# Designing a minibinder for a Crp/Fnr family regulator

The target is a Crp/Fnr family transcriptional regulator from Aquificaceae.

Target sequence: MIREVSEEVYGFACKLFPFAPEEFKRDLSTRSQKVEIKAGTMLGFPGSQCQVSPIVISGSLKVYLLLESGRELLLYTIGSGETCMFTTISILKNLPYPAYAVAEVDTIGLIMDARTVREFFDRYPQWRNFVLEMIAKNLYGLLTMLNELLSKRVDKRLLRYLYEKSINSKVLRTTHEEIAKDIGTVREVISRLLKDLERDGVIELGRGEIKIKDMERLKRELSF

Starting binder: GKLEKIEVAFIFFLPSPDTDLEEFENMSPEEQSEMIFLGFFSSPSFIKTLVDSPIAKKKFEEAFFKGMSPEEAEKHRKRAEEKIEEYKEEQ

Predicted complex (target, then binder):
């Protein structure tokens, strides 16, 4: 189907890609469709196949996981001039969408069908750079969030470390700094957790060493 | 307004990447629901999500059946259960 160039969509393309070739901006505006999305509208669902990809003109989309407890875990938001990393990846790699997506507020977007997304990725360096910037932004954001979540799970990582290092001897000769480095956290967190374990009678702390006092309790804590 | 049209919201789940969005917008609500149903239930990974997560199944039903007549919702619910059973038997 041949579509006329929408002046509004072309204007947005120029705003988003001010230094891109005219060919790219015209193609984008011709093959995109403006849509209006009410707040609370579901746009993405786990396991589904993505058939279109959005660019937000105004408003905000929320991308999140739904935990078994029913609590929502926000992964990232998609604001003006941005697109969805997971939608783009799902289309380009033919992978199921891994999360929920919902309009946080009334949102206006541009949508492109999956065929067009693939063709743009193959044809336009400007589109590839746009996609890579979104992936980089959101991937680094997810790594930051993962580090926060893992710091709340450092207690389990420490228990596993102590168990594995104590297989042949109940006395570990190490430092809090070395443990922190080995399990991916900071020394102050390790020192606090070790003191808690000593208070609970699981270990005994000495200079440059840790003695395991209750191996069975250590094993039991790891099974959860 | 257009911001409240649920059929526009579900265009992300159409069964084919070649589906003409203008054509979809001109379909009846019943035709749109059928297209959306096919988009979801043609995906084994979506069906697996519903099998593995009662919370996801509940959330899907709340979103998809919103605004449907009881008769239309029951029709799709029965079809959804058939797809789920087919998936389980193939595992």

All structures and effects described here come from computation, not from experiment.

## Binder contacts around target Gly47 and Ser48

The first variant, P15D/S43H, changes two loop residues of the binder. Pro15 only grazes target Gln51, while Ser43 hydrogen-bonds to the backbone of target Gly47. The pair is predicted to be strongly deleterious. No reliable bound structure emerges, so contacts cannot explain the loss, and the starting binder remains the working design.

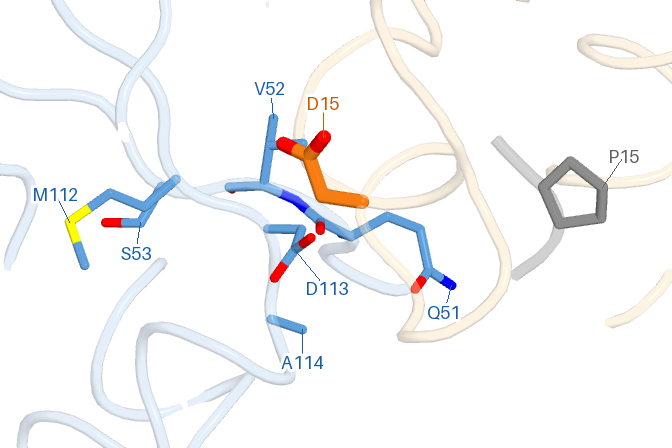
P15D is laid onto the starting pose near target Gln51 and Asp113, with the old side chain gray, the new one orange and target residues blue. Only one of the repeated predictions is pictured each time, with dashes for its possible hydrogen bonds; the text follows the consensus of the predictions, so the two can differ.

E7N/F40L alters Glu7, a loop residue with no lasting target contact, and Phe40 in helix 2, which rests on target Ser48. Predicted affinity is much higher, and this becomes the working design. Asn7 finds no steady partner and Leu40 merely brushes target Ser48, but binder Phe10 gains packing and a backbone hydrogen bond with target Met42. The benefit may come indirectly from a resettled loop, though neither mutation can be credited alone.

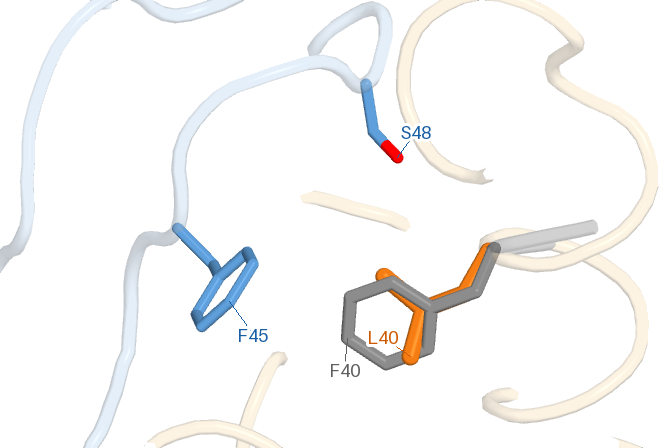
F40L is shown beside target Phe45 and Ser48.

## The binder loop and helices around target Met42 and Phe45

V8L/F10Y/I11Y changes that same binder loop. Val8 lies against target Ile37 and Leu43, Phe10 against target Met42 and Phe45, and Ile11 lightly touches target Leu43, Val52 and Ile111. The variant is expected to reduce affinity and is set aside. Leu8 and Tyr11 reach target Val35, but Tyr10 has no stable contact, and binder Phe12 loses its backbone bonds to target Gln51 and Val52. The larger side chains may pull the loop out of register.

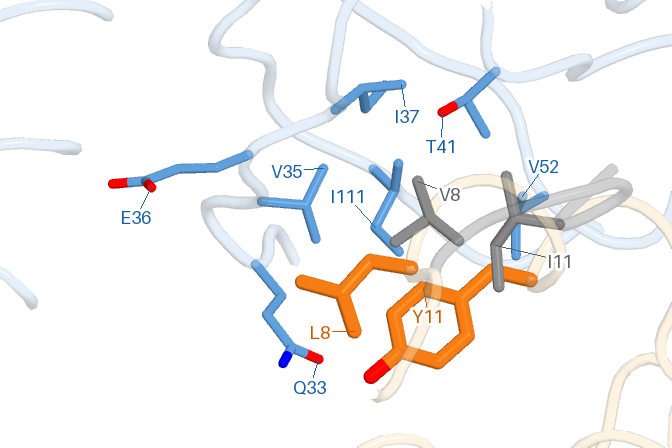
V8L and I11Y are shown with target Val35, Ile37 and Ile111.

F46L/F60M replaces two binder rings that touch target Phe45. Phe60 sits in helix 4, while Phe46, in helix 3, also contacts target Gly47 and Ser48. The predicted effect is negative, so both phenylalanines stay. Leu46 and Met60 keep the same partners, but binder Phe10 loses its hold on target Met42 and Phe45. Flexible, nonaromatic side chains may fit the target's ring less snugly.

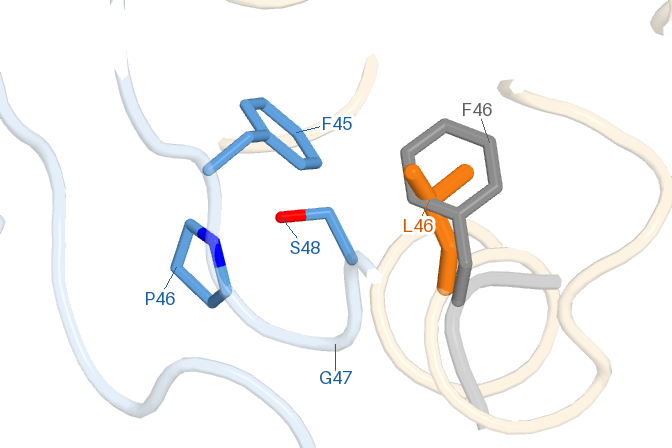
F46L is shown against target Phe45, Pro46, Gly47 and Ser48.

In S43N/K59H, the loop residue Ser43 starts out touching target Gly47 and Ser48. Lys59, in helix 4, lies along target Met42, Leu66 and Tyr100 and forms a salt bridge with target Glu72. Predicted affinity is lower, and the variant is dropped. Asn43 keeps the hydrogen bond to target Gly47 but leaves target Ser48, while His59 bonds to target Tyr64 and lacks the salt bridge. Binder Phe10 again loses its backbone bond, so several small losses may add up.

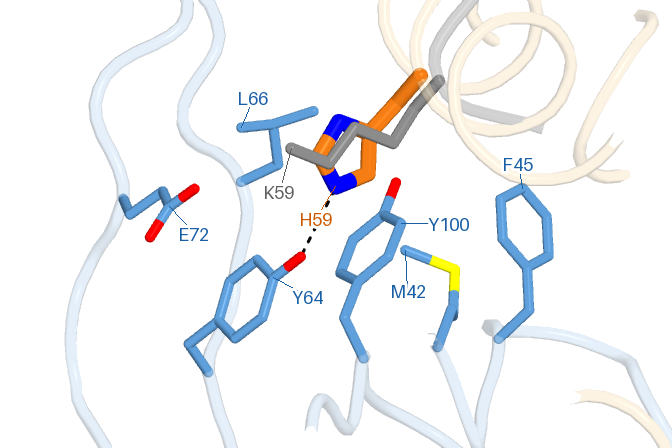
K59H is shown among target Tyr64, Leu66, Glu72 and Tyr100.

F10G/F13N removes two rings from the binder loop. Phe10 covers target Met42 and Phe45, and Phe13 spreads over target Gly44, Phe45, Ser48, Gln49, Cys50 and Tyr97. The pair is expected to enhance affinity and is carried forward. Gly10 keeps the backbone bond to target Met42, and Asn13 hydrogen-bonds to target Ser48 and the backbone of target Gln49. Glycine can adopt backbone angles that other residues resist, which may help the loop lie along the target, although its effect is not isolated.

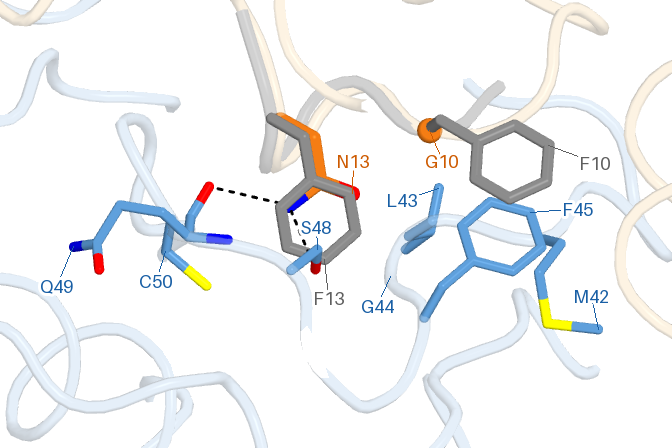
F10G and F13N are shown with target Met42, Phe45, Ser48 and Gln49.

K2V/T49W/K59V spans three parts of the binder. Lys2, near the N terminus, has no steady partner, Thr49 in helix 3 leans on target Pro46, and Lys59 engages target Tyr64, Leu66, Glu72 and Tyr100. The predicted effect is strongly negative, and the working design stands. This variant cannot be placed on the target with confidence. Tryptophan may be too bulky beside target Pro46, but there are no contacts to test that idea.

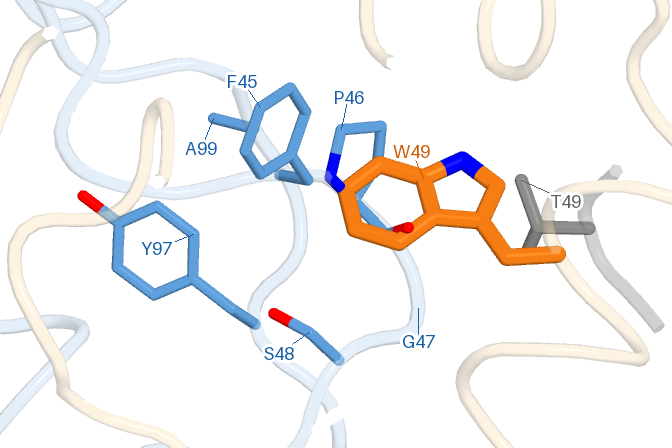
T49W is laid onto the working design's pose near target Pro46 and Tyr97.

## The binder's N-terminal region along the target strands

G10I/F12W/E25Q alters the binder loop and helix 1. Gly10 bonds to the backbone of target Met42, and Glu25 rests on target Gln33 and Val35. Phe12 makes backbone bonds with target Leu43, Gln51 and Val52 while nestling among target residues including Pro54, Thr87, Tyr97 and Ala101. Predicted affinity is much lower, and nothing is kept. Trp12 preserves the backbone bonds, but Ile10 loses its own, and Gln25 only skims the surface. A branched residue may restrict the loop at position 10, or the larger ring may strain the fit at position 12.

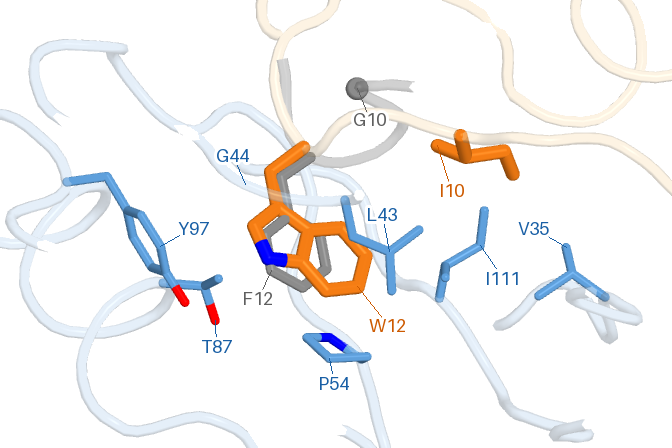
G10I and F12W are shown with target Leu43, Pro54, Thr87 and Tyr97.

E4Y/N13F/E25L changes Glu4 in strand 1, which has no stable contact, Asn13, which bonds to target Ser48 and Gln49, and Glu25, which lies on target Gln33 and Val35. The combination is predicted to be beneficial and becomes the working design. Tyr4 forms backbone hydrogen bonds with target Lys34 and Glu36, pairing strand with strand, and binder Leu3 packs alongside. Leu25 adds target Ile111 to its partners, and Phe13 regains its broad footprint. The strand pairing and a better hydrophobic match at position 25 are plausible reasons, though their shares cannot be separated.

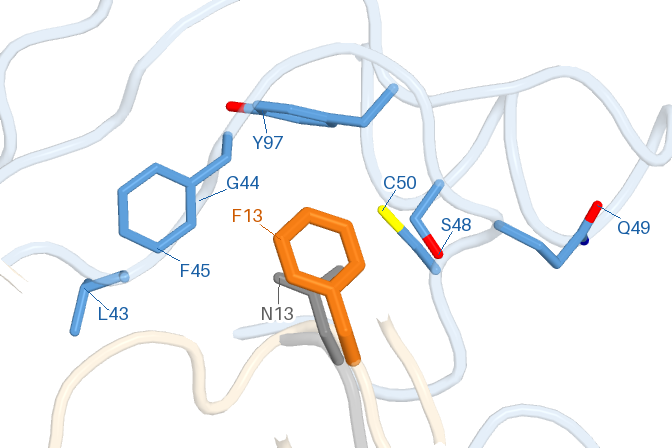
N13F is shown with target Phe45, Ser48, Gln49 and Tyr97.

## Binder side chains facing target Gln51 and Tyr100

F13T/L14K puts polar residues into the binder loop, where Phe13 covers the patch around target Phe45 and Leu14 touches target Val52. It is predicted to be neutral and is not adopted. Thr13 makes only glancing contacts, while Lys14 lies against target Gln51 and Val52. The hydrocarbon stem of lysine may stand in for leucine, and the ring at position 13 appears less important than its footprint suggests.

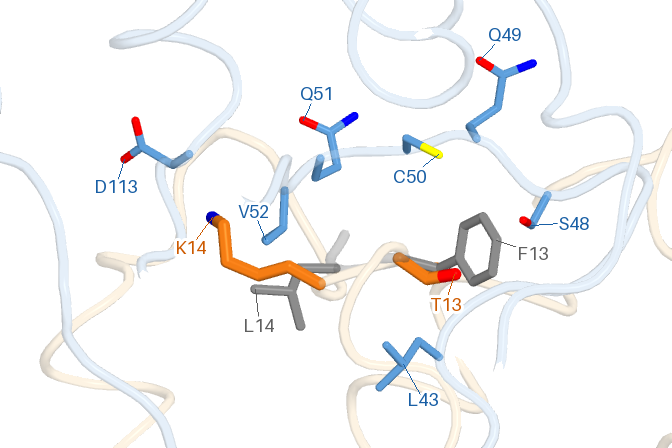
F13T and L14K are shown near target Ser48, Gln51 and Val52.

T19I/K59L replaces Thr19, a loop residue that grazes target Asp113, and Lys59, with its hydrogen bond to target Tyr64 and salt bridge to target Glu72. Predicted affinity is about the same, so the working design is retained. Ile19 has no steady partner, and Leu59 touches only target Tyr100. Exposed polar bonds compete with water and may be worth little here. The lost salt bridge is therefore unlikely to explain the earlier variants at position 59 by itself.

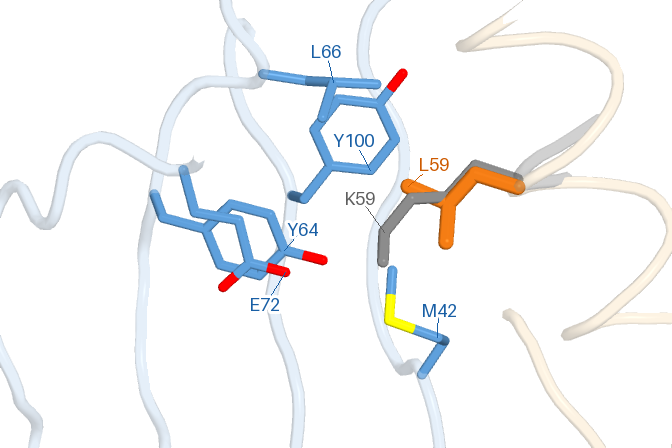
K59L is shown with target Tyr64, Glu72 and Tyr100.

F13N/S16D/S43T changes three binder loop residues: Phe13 on its broad patch, Ser16 at the fringe of target Gln51, and Ser43 against target Gly47 and Ser48. The predicted effect is negligible, and the variant is left behind. Asn13 again bonds to target Ser48 and Gln49, and Asp16 stays peripheral. Thr43 touches target Ser48 without bonding to target Gly47, so that bond seems dispensable. Given the earlier histidine and asparagine variants, compactness may matter more at position 43.

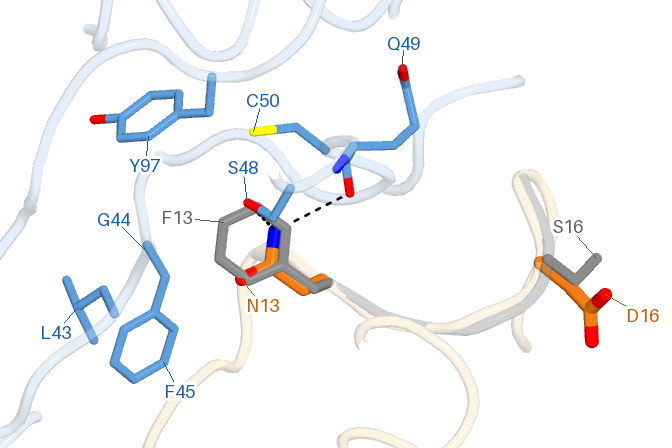
F13N and S16D are shown with target Ser48, Gln49 and Cys50.

## The binder strand and loop, from target Val35 to Arg115

I11V/F13N combines the same replacement of Phe13 with a trim of Ile11, which both packs against target Leu43 and bonds to its backbone. Affinity is expected to stay roughly level, and the working design is unchanged. Val11 gives up the packing but keeps the bond, and Asn13 makes its usual hydrogen bonds. The backbone probably does most of the work at position 11.

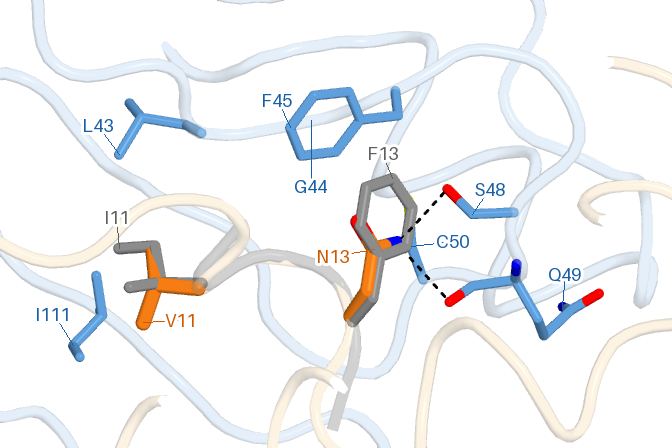
I11V and F13N are shown with target Leu43, Ser48 and Ile111.

I6V/I11V/F13N adds a mutation in binder strand 1 to that pair. Ile6 touches target Val35 and Ile37 and pairs with the backbone of target Glu36. This too is predicted to be neutral and is not kept. Val6 loses target Ile37 but retains the rest, and positions 11 and 13 behave as before. Comparison with the previous variant suggests that I6V itself costs little, perhaps because valine suits a strand as well as isoleucine does.

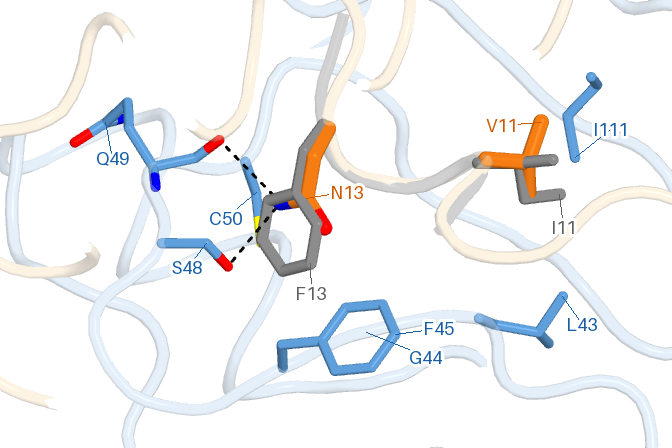
The I11V and F13N mutations of this variant are shown near target Leu43, Phe45 and Gln49.

A9Y/P17L changes two binder loop residues. Ala9 sits on target Met42, while Pro17 lies against target Gln51 and makes backbone bonds with target Ala114 and Arg115. The pair is expected to reduce affinity sharply and is discarded. Tyr9 reaches further, to target Thr41 and Phe45, but Leu17 loses the backbone bonds, and binder Asp18 no longer packs against target Arg115. The rigid proline may hold this stretch in shape, although the bulk of Tyr9 could also be responsible.

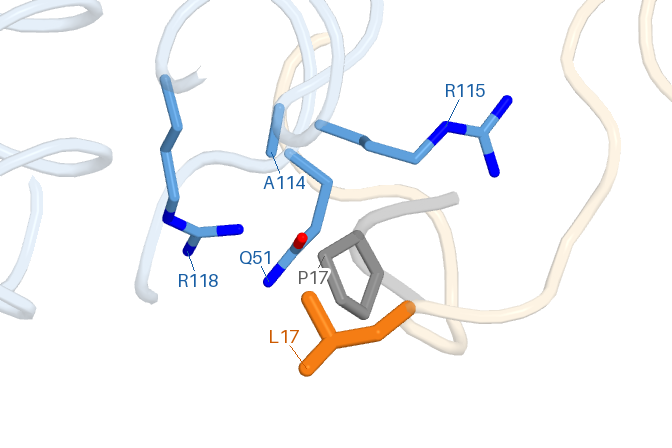
P17L is shown with target Gln51, Ala114 and Arg115.

F12I/F13H/S16H replaces Phe12 in the hollow lined by target Pro54, Thr87 and Tyr97, Phe13 on the neighboring patch, and Ser16 beside target Gln51. Predicted affinity is essentially unchanged, and the working design stays. Ile12 loses target Pro54 and Ala101 but gains target Cys50 and keeps its backbone bonds. His13 bonds to the backbone of target Phe45 and Gln49, and His16 remains marginal. A smaller hydrophobic residue seems adequate at position 12, at least in this combination.

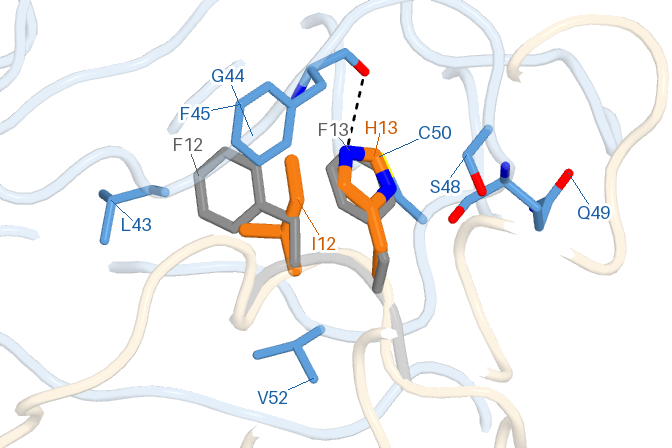
F12I and F13H are shown with target Leu43, Phe45, Gln49 and Val52.

## The whole interface

The best design overall carries E4Y/E7N/F10G/E25L/F40L, with position 13 back at its original phenylalanine. Its predicted affinity is much higher than that of the start, and its interface is modelled with confidence.

Final binder: GKLYKINVAGIFFLPSPDTDLEEFLNMSPEEQSEMIFLGLFSSPSFIKTLVDSPIAKKKFEEAFFKGMSPEEAEKHRKRAEEKIEEYKEEQ

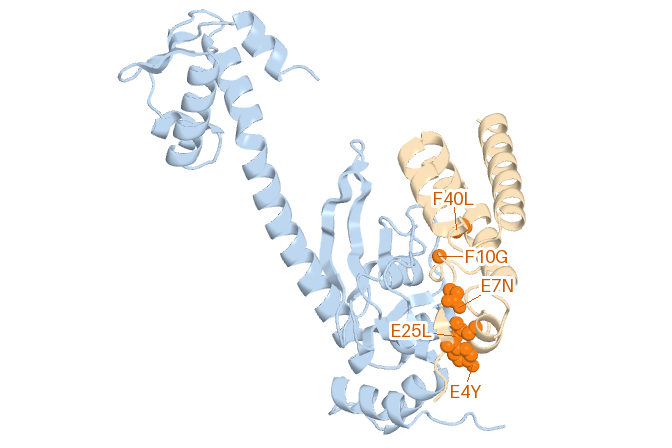
The final complex shows the target in pale blue and the binder in pale orange, with side chains that differ from the start as orange spheres.

The predictions favor a binder that lays its backbone along the target: positions 4 and 6 pair with target Lys34 and Glu36, positions 10 to 12 with target Met42, Leu43, Gln51 and Val52, and position 17 with target Ala114 and Arg115. Side-chain preferences are inferred from grouped mutations. In the binder, they point to glycine at 10, proline at 17, isoleucine or valine at 6 and 11, and phenylalanine or isoleucine at 12. They also favor leucine at 25 and 40, serine or threonine at 43, and aromatic rings at 46 and 60 near target Phe45.

Binder position 13 accepts aromatic and polar residues alike, and position 59 tolerates leucine in place of lysine. The changes to avoid are those that accompany lower predicted affinity: enlarging side chains at binder positions 8 to 11, placing tryptophan at 12 or 49, putting histidine or asparagine at 43, removing the rings at 46 and 60 together, and replacing the loop prolines at 15 and 17.